# Mutations in an antibody Fv against ribosomal protein uS17

The target was bacterial small ribosomal subunit protein uS17.

Target sequence: MPKRILQGVVVSDKQNKTVVVKVERRFTHPLFQKTVRRTKNYHAHDENGAFKVGDSVTIEETAPISKLKRWRVVEATAEA

Starting Fv, with heavy (HC) and light (LC) chains each numbered sequentially: VH: EVQLVESGGGLVQPGGSLRLSCAASGFDFDFNSMTWVRQAPGKGLEWVSVIYALGSIYYADSVKGRFTISRHNSKNTLFLQMNSLRAEDTAVYYCARKGARGYLDVWGQGTTVTVSS VL: DIQMTQSPSSLSASVGDRVTITCRASQSIKYGLNWYQQKPGKAPKLLIFAASKLHTGAPSRFSGSGSGTDFTLTISSLQPEDFATYYCQQDDEHFTMTFGQGTKLEIK

Predicted complex (target, then binder):
């Protein structure tokens, strides 16, 4: 199965090698044709401590790194 | 095609004001952090300001209190309001898209601001 | 603020030469070090991000290395189109971005 990929913004970088990423989903309400926005926070692994609050990042679903951490930060610009 | 186009530069007297615009296309503007960088004639690059996707804003000390960065996400436009302009603000002003880890991967062509009596 | 000092300020070299430009930070770089090329009258172009990762579309003769405070941009075999000014740049944990003063690479 393909791994899930989400885009969001780092809202916390206080934990060792972990960032909290706020992911916003947008969808059109089928009845009212209005944009609805939902947010959820994800704990993502940041192996090198390279990301800070405010960064726009992509996270990829991984095998569990810890009991609560199932995501890893990936670079937004492609590595060929 | 990812593109940034600056406008609003010109000649202004010291103490004057200008508003720069940057029109973005080809990417999800709302999701991306945006930056202004300037370059005085014959000099190096100098960071001016950043606005993050969630709205946090930071300025270089040299412009703090005089310049205001803003964005209009539904129109894919970044702005720089420049007040109390000084001769040392004379530069080409670039807008750029800021990635994670601080790289600037897309740049506009620049708009020239000249502050002279 | 983290100060970025590039060496040398200017450099003359011949086509085919291996060229090395260094960038030294006043403090250890946590969030990444980036390199740009700028030709006269043009906007800068990203070459290297995260110290060593080649940006899409940049020629493979460019490489970056380093960590902590010392970083290097290398051109393995200089081409005529590589004569330009090169800048290093960092983004820090205090949300301040700084550039090195630039290295001008000229034809010998």
């Amino acid at each position: 199965m393909p791994k899930r990929i989400l885009q969001g913004v780092v809202v916390s970088d206080k934990q060792n090698k972990t960032v909290v990423v706020k992911v916003e989903r947008r969808f059109t309400h089928p009845l009212f044709q209005k944009t609805v926005r939902r947010t959820k926070n994800y704990h993502a692994h940041d192996e090198n401590g390279a990301f800070k609050v405010g960064d726009s990042v992509t996270i990829e679903e991984t095998a569990p790194i810890s009991k609560l951490k199932r995501w890893r930060v990936v670079e937004a610009t492609a590595e060929a | 095609e990812v593109q940034l186009v600056e406008s609003g530069g010109g000649l202004v007297q010291p103490g004057g004001s200008l508003r720069l615009s940057c029109a973005a296309s080809g990417f999800d503007f709302d999701f991306n952090s945006m930056t202004w960088v300037r370059q005085a004639p014959g000099k190096g690059l100098e960071w001016v300001s950043v606005i993050y996707a969630l709205g946090s804003i930071y300025y270089a000390d040299s412009v703090k209190g005089r310049f205001t960065i803003s964005r209009h996400n539904s129109k894919n436009t970044l702005f720089l309001q420049m007040n109390s302009l000084r001769a040392e603000d004379t530069a080409v002003y670039y807008c750029a898209r800021k990635g994670a880890r601080g790289y600037l991967d897309v740049w506009g062509q620049g708009t020239t601001v000249t502050v002279s009596s | 603020d983290i100060q970025m000092t590039q060496s040398p300020s200017s450099l003359s070299a011949s086509v085919g030469d291996r060229v090395t430009i260094t960038c030294r930070a006043s403090q250890s770089i946590k969030y990444g070090l980036n390199w740009y090329q700028q030709k006269p009258g043009k906007a800068p172009k990203l070459l290297i991000f995260a110290a060593s990762k080649l940006h899409t579309g940049a020629p493979s003769r460019f490489s970056g290395s380093g960590s902590g405070t010392d970083f290097t941009l290398t051109i393995s075999s200089l081409q005529p189109e590589d004569f330009a000014t090169y800048y290093c740049q960092q983004d820090d944990e205090h949300f301040t971005m700084t550039f090195g003063q630039g290295t001008k690479l000229e034809i010998k």

All structures and binding effects described here came from computational prediction, not from laboratory measurement.

## Trial 1: HC F31->V

With HC F31->V in place, predicted binding was weaker than for the parent, the best design so far. In CDR-H1, F31 had rested against target Q7, G8 and S56, with a backbone hydrogen bond to S56. The variant could not be placed reliably, perhaps because short, branched valine fitted these strands poorly.

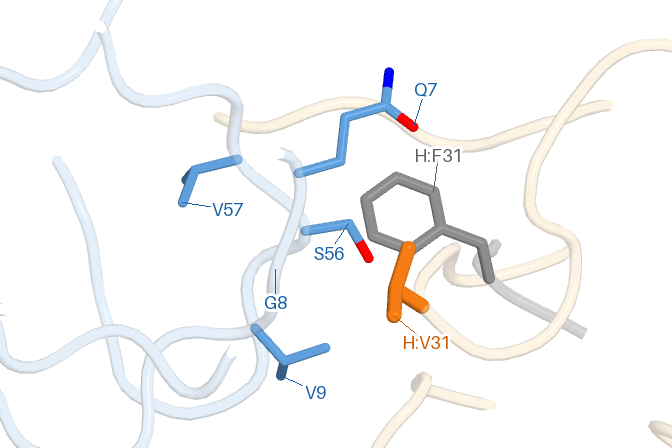
HC F31->V near target Q7, G8 and S56, with the old side chain gray, the new one orange and target residues blue. Here and below, any dashes link polar atoms that lie close in one sampled model; the text follows the consensus of the predictions, so the two can differ.

## Trial 2: HC F31->R, Y52->N and S56->Q

Predicted affinity after HC F31->R, Y52->N and S56->Q stood above the parent's, and all three were carried forward. R31 kept the backbone bond, lay along target Q7, G8 and V9, and hydrogen-bonded to Q7. In CDR-H2, N52 still met target G54, while Q56 grazed target V53.

HC A53 gained contact with target V9, and HC L54 with target V11 and G54, although HC K98 lost its salt bridge to target D55. Removing the bulky tyrosine may have let CDR-H2 settle closer, but no mutation was tested alone.

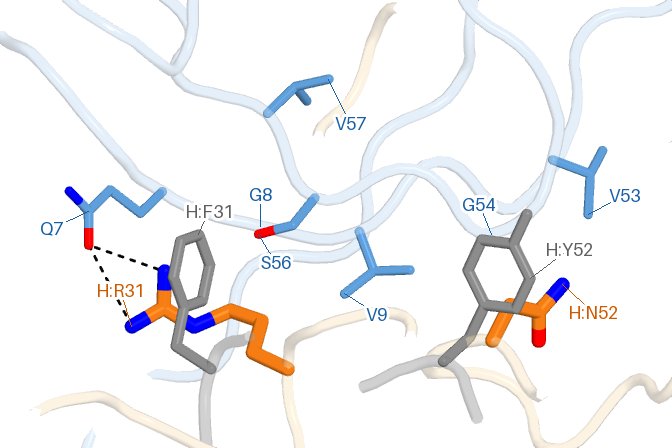
HC F31->R and Y52->N near target Q7, V9 and G54.

## Trial 3: LC K53->R

Against the parent, LC K53->R was predicted to leave binding essentially unchanged. The CDR-L2 lysine had only brushed target E75, whereas arginine formed a salt bridge with it. HC R101 already paired with that glutamate, so a second partner may have added little. The parent was kept.

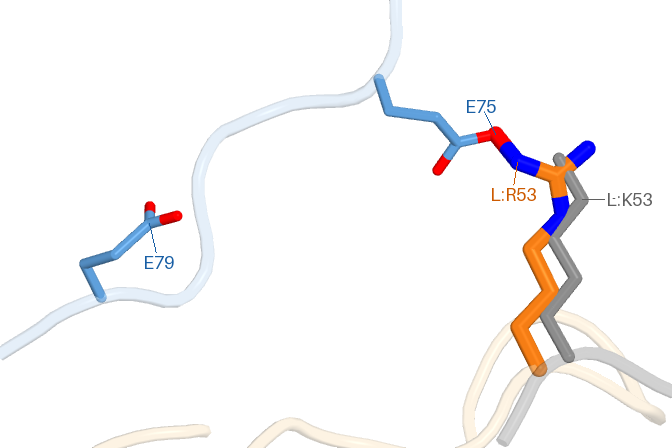
LC K53->R near target E75 and E79.

## Trial 4: HC L54->Y and LC K53->Y

For the HC L54->Y and LC K53->Y variant, modelled binding deteriorated sharply. L54 had nestled against target V9, V11 and G54, while LC K53 hardly reached target E75. No dependable complex emerged. Tyrosine may have been too large for the valine patch, though the LC mutation could also have contributed.

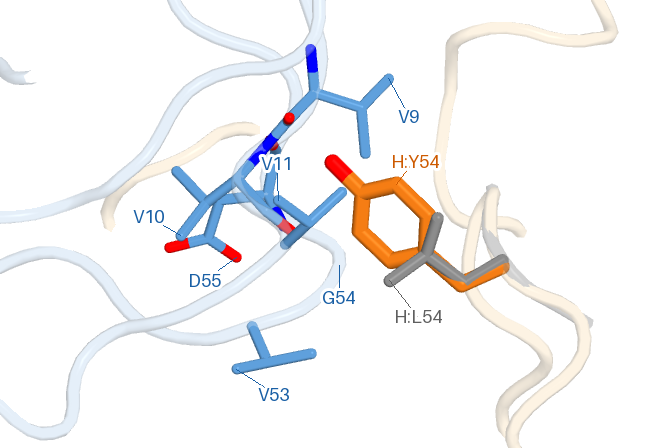
HC L54->Y, overlaid on the parent's pose, near target V9, V11 and G54.

## Trial 5: HC R31->N, HC R101->M and LC Y31->I

HC R31->N, HC R101->M and LC Y31->I were evaluated together, and the prediction was neutral. N31 retained only the backbone bond to target S56. In CDR-H3, M101 still covered target A50 and F51 and touched E75 without the salt bridge. In CDR-L1, I31 kept target A50 and exchanged K52 for N48. Neither arginine appeared indispensable, but the parent was retained.

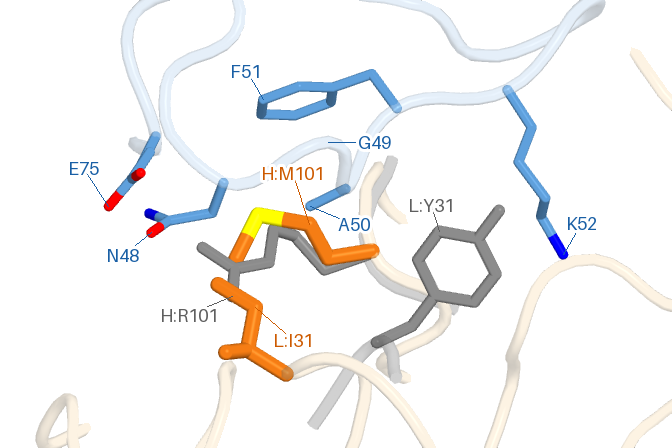
HC R101->M and LC Y31->I near target N48, A50, F51 and E75.

## Trial 6: HC R31->F and D105->I

Engineered into the parent, HC R31->F and D105->I roughly preserved predicted binding and were not adopted. Phenylalanine covered target Q7, G8, V9 and S56 but lacked the hydrogen bond to Q7. D105 had skimmed target T77, whereas isoleucine lay against target A78, E79 and A80. The two effects may have been small or offsetting.

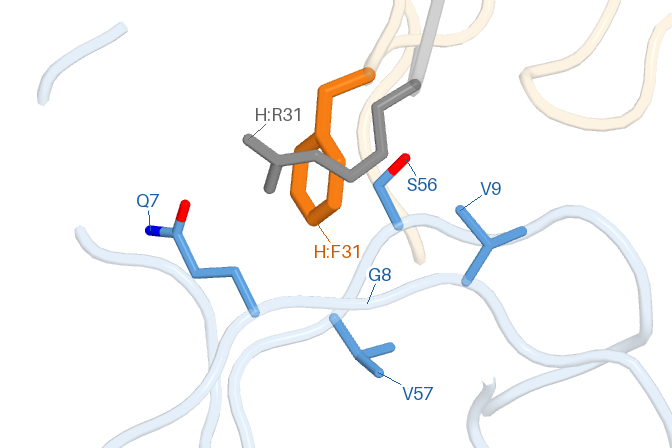
HC R31->F near target Q7, G8, V9 and S56.

## Trial 7: HC L54->F and LC Y31->D

With HC L54->F and LC Y31->D in place, computed binding was far weaker than for the parent. No credible pose remained to replace the contacts of L54 with target V9, V11 and G54, or of Y31 with target A50 and K52. A second setback with a ring at HC 54 suggested crowding, although swapping the LC tyrosine for a small acid may also have hurt.

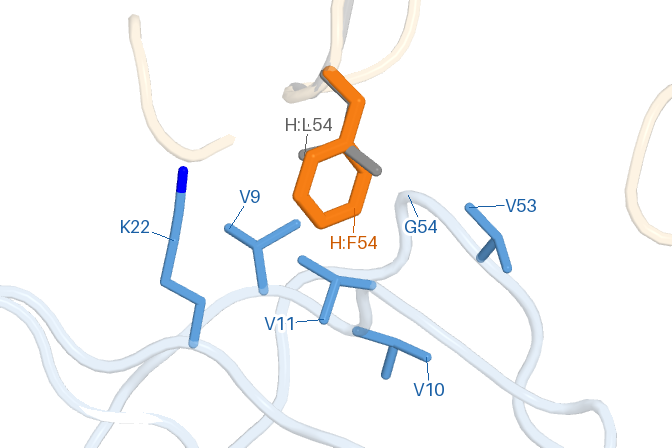
HC L54->F, overlaid on the parent's pose, near target V9, V11 and K22.

## Trial 8: HC A100->E and R101->V

Expected affinity after HC A100->E and R101->V fell below the parent's. A100 had touched target F51 and D55; glutamate met F51 and A76 instead. V101 kept target A50 but lost F51 and the E75 salt bridge. Elsewhere, HC R31 lost target V9 and LC F49 gained target A76. Since methionine had been tolerated without that bridge, valine's shorter reach or an acid near target D55 seemed likelier causes.

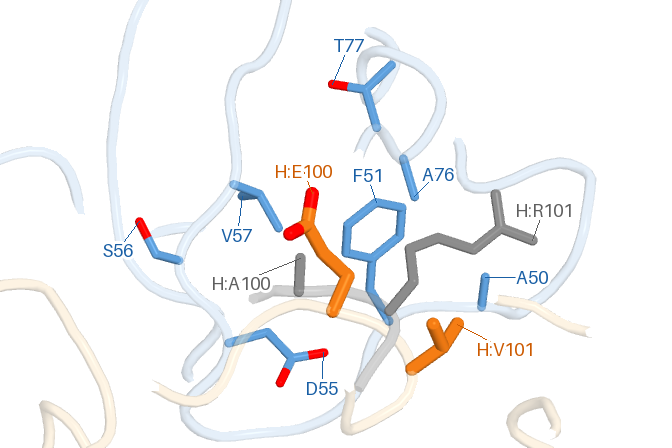
HC A100->E and R101->V near target A50, F51, D55 and A76.

## Trial 9: HC Y103->F and LC D91->S

HC Y103->F and LC D91->S were predicted to leave the Fv about as good a binder as the parent, which was kept. Without its hydroxyl, HC 103 traded hydrogen bonds to target T77 for nonpolar contact with A76 and A78. S91 gave up the salt bridge to target K52, but HC K98 no longer sat near that lysine, so reduced repulsion may have compensated.

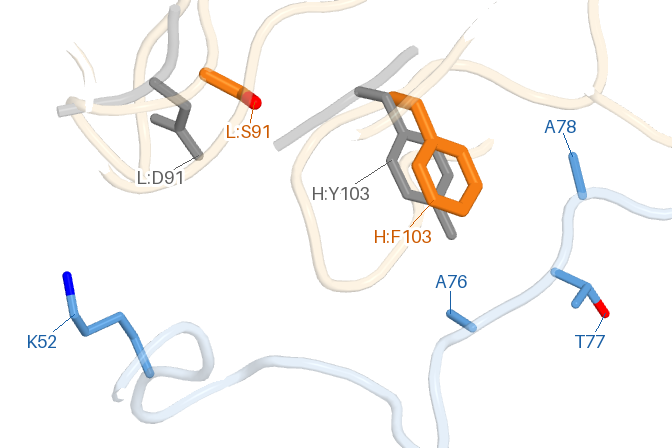
HC Y103->F and LC D91->S near target K52, A76, T77 and A78.

## Trial 10: LC T56->K and F95->N

For the LC T56->K and F95->N variant, predicted binding improved, and it became the parent. In CDR-L2, position 56 exchanged a hydrogen bond to the target A78 backbone for contact with acidic E79. In CDR-L3, asparagine hydrogen-bonded to target K52, which phenylalanine had merely leaned on. Both plausibly suited their charged neighbours, but their contributions were not separated.

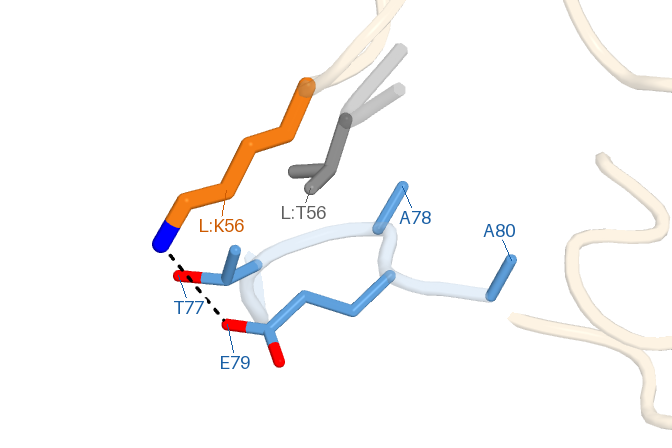
LC T56->K near target A78 and E79.

## Trial 11: HC N52->E, LC Y31->I and LC F49->K

HC N52->E, LC Y31->I and LC F49->K were assessed together, and the prediction was strongly unfavorable. N52 had contacted target G54, Y31 target A50 and K52, and framework F49 target A78. The variant's placement was uncertain. Because I31 had been tolerated in trial 5, the new charges at packing positions were the likelier culprits.

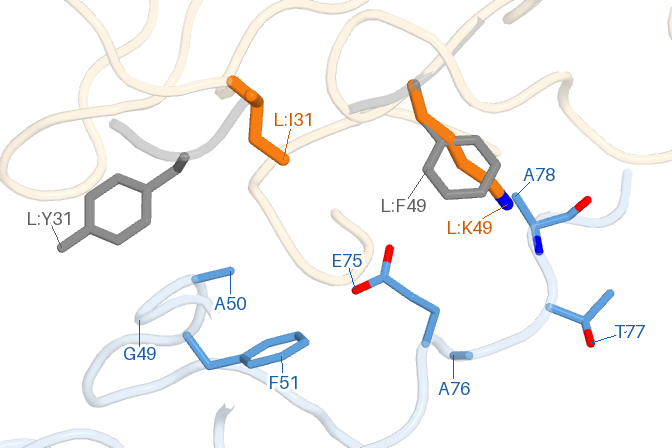
LC Y31->I and F49->K, overlaid on the parent's pose, near target A50 and A78.

## Trial 12: HC R31->T and LC N95->D

Introduced into the parent, HC R31->T and LC N95->D loosened modelled binding. Threonine kept only the backbone bond to target S56. Asparagine had done likewise without an evident penalty, so beta-branching, shared with valine, may have mattered. D95 formed a salt bridge with target K52 but approached the like charge of target D55, and LC D92 lost its backbone bond to K52. Either mutation could have been responsible.

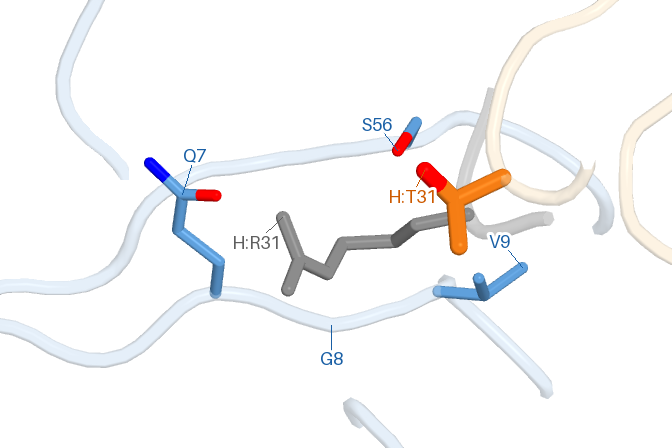
HC R31->T near target Q7, G8, V9 and S56.

## Trial 13: HC N32->H

With HC N32->H in place, predicted binding was about the same as for the parent, and N32 stayed. Both side chains only grazed target S56, suggesting a peripheral position. LC K56 lost contact with target E79 at no apparent cost.

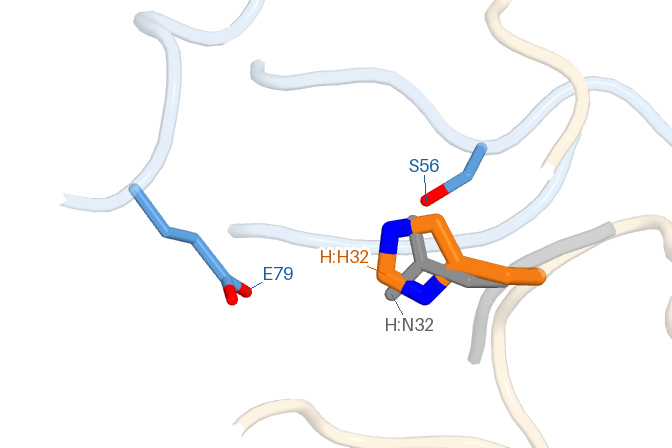
HC N32->H with target S56 and E79.

## Trial 14: HC A53->W

Computed affinity after HC A53->W stood far below the parent's. Alanine had sat against target V9, and the variant yielded no trustworthy complex. This single mutation gave the clearest sign that CDR-H2 probably lacked room for a large ring facing that strand.

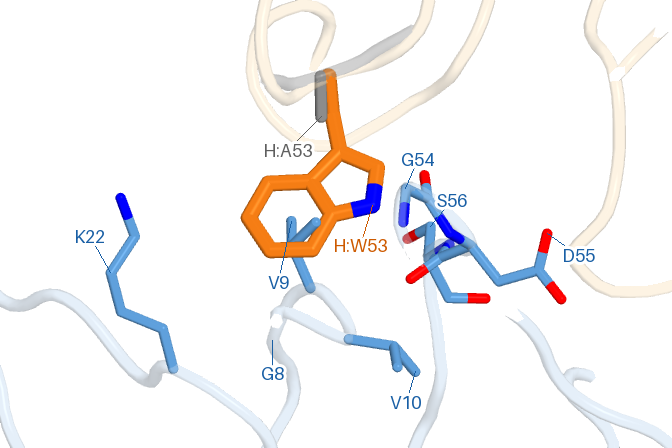
HC A53->W, overlaid on the parent's pose, near target G8, V9 and G54.

## Trial 15: HC D105->H

Against the parent, HC D105->H was predicted to make little difference, and it was not kept. Glancing contact shifted from target T77 to A78 and E79. HC R31 lost its packing against target Q7 and G8, and HC S33 its hydrogen bond to the target G54 backbone. The contacts did not explain why these losses were tolerated.

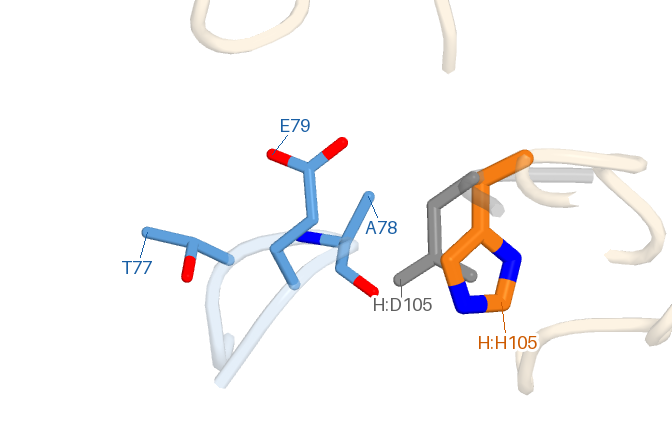
HC D105->H near target T77, A78 and E79.

## Trial 16: HC Y103->R

For the HC Y103->R variant, modelled binding improved, and the mutation was kept. Tyrosine had brushed target E75 and A76, and arginine brushed only A76. HC R31 lost its backbone bond to target S56, and HC A100 its contact with target D55. These changes did not account for the gain; longer-range attraction to target E75 and E79 was one possibility.

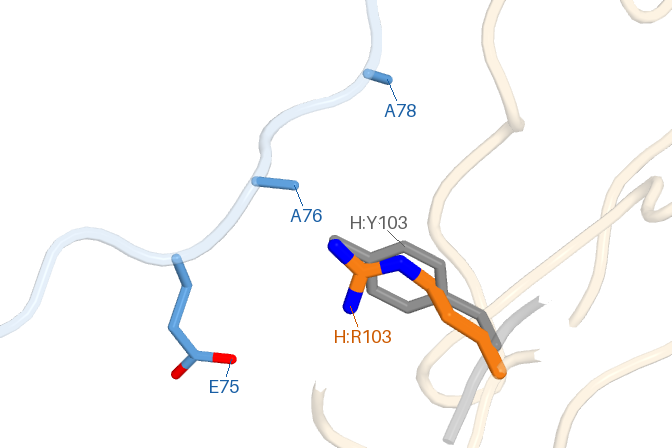
HC Y103->R near target E75, A76 and A78.

## HC F31->R, Y52->N, S56->Q and Y103->R with LC T56->K and F95->N

The best design overall combined the mutations of trials 2, 10 and 16: VH: EVQLVESGGGLVQPGGSLRLSCAASGFDFDRNSMTWVRQAPGKGLEWVSVINALGQIYYADSVKGRFTISRHNSKNTLFLQMNSLRAEDTAVYYCARKGARGRLDVWGQGTTVTVSS VL: DIQMTQSPSSLSASVGDRVTITCRASQSIKYGLNWYQQKPGKAPKLLIFAASKLHKGAPSRFSGSGSGTDFTLTISSLQPEDFATYYCQQDDEHNTMTFGQGTKLEIK

It was predicted to bind far better than the starting Fv, with moderate confidence in the modelled interface.

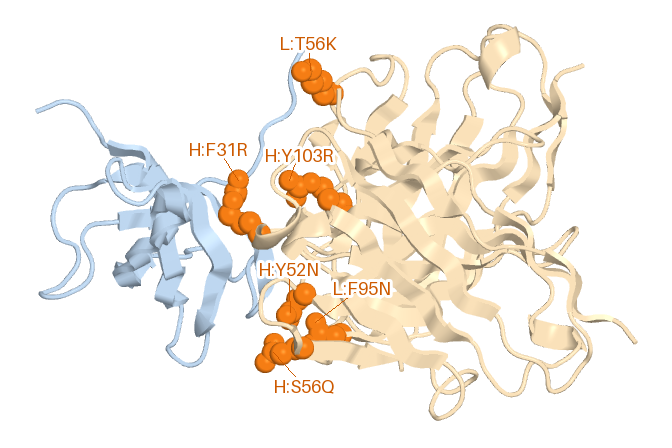
The final complex, with the target pale blue, the binder pale orange and side chains differing from the start as orange spheres.

The predictions favored compact CDR-H2 residues, HC N52, A53 and L54, against target V9, V11 and G54. At HC 31, arginine covered target Q7 to V9 and hydrogen-bonded to Q7 and S56, although phenylalanine and asparagine were tolerated in combinations. Beside it, HC D30 paired with target R26. Around target A50, F51 and E75, the models preferred a small HC 100, a long HC 101 such as arginine or methionine, and arginine at HC 103. Target K52 was held by LC Y31, D91, the D92 backbone and a neutral, polar N95.

The predictions argued most strongly against tryptophan at HC 53 and plainly against valine at HC 31. On the less direct evidence of combined mutations, they also disfavored aromatic rings at HC 54, threonine at HC 31, valine at HC 101, lysine at LC 49, and acids at HC 52, HC 100, LC 31 or LC 95.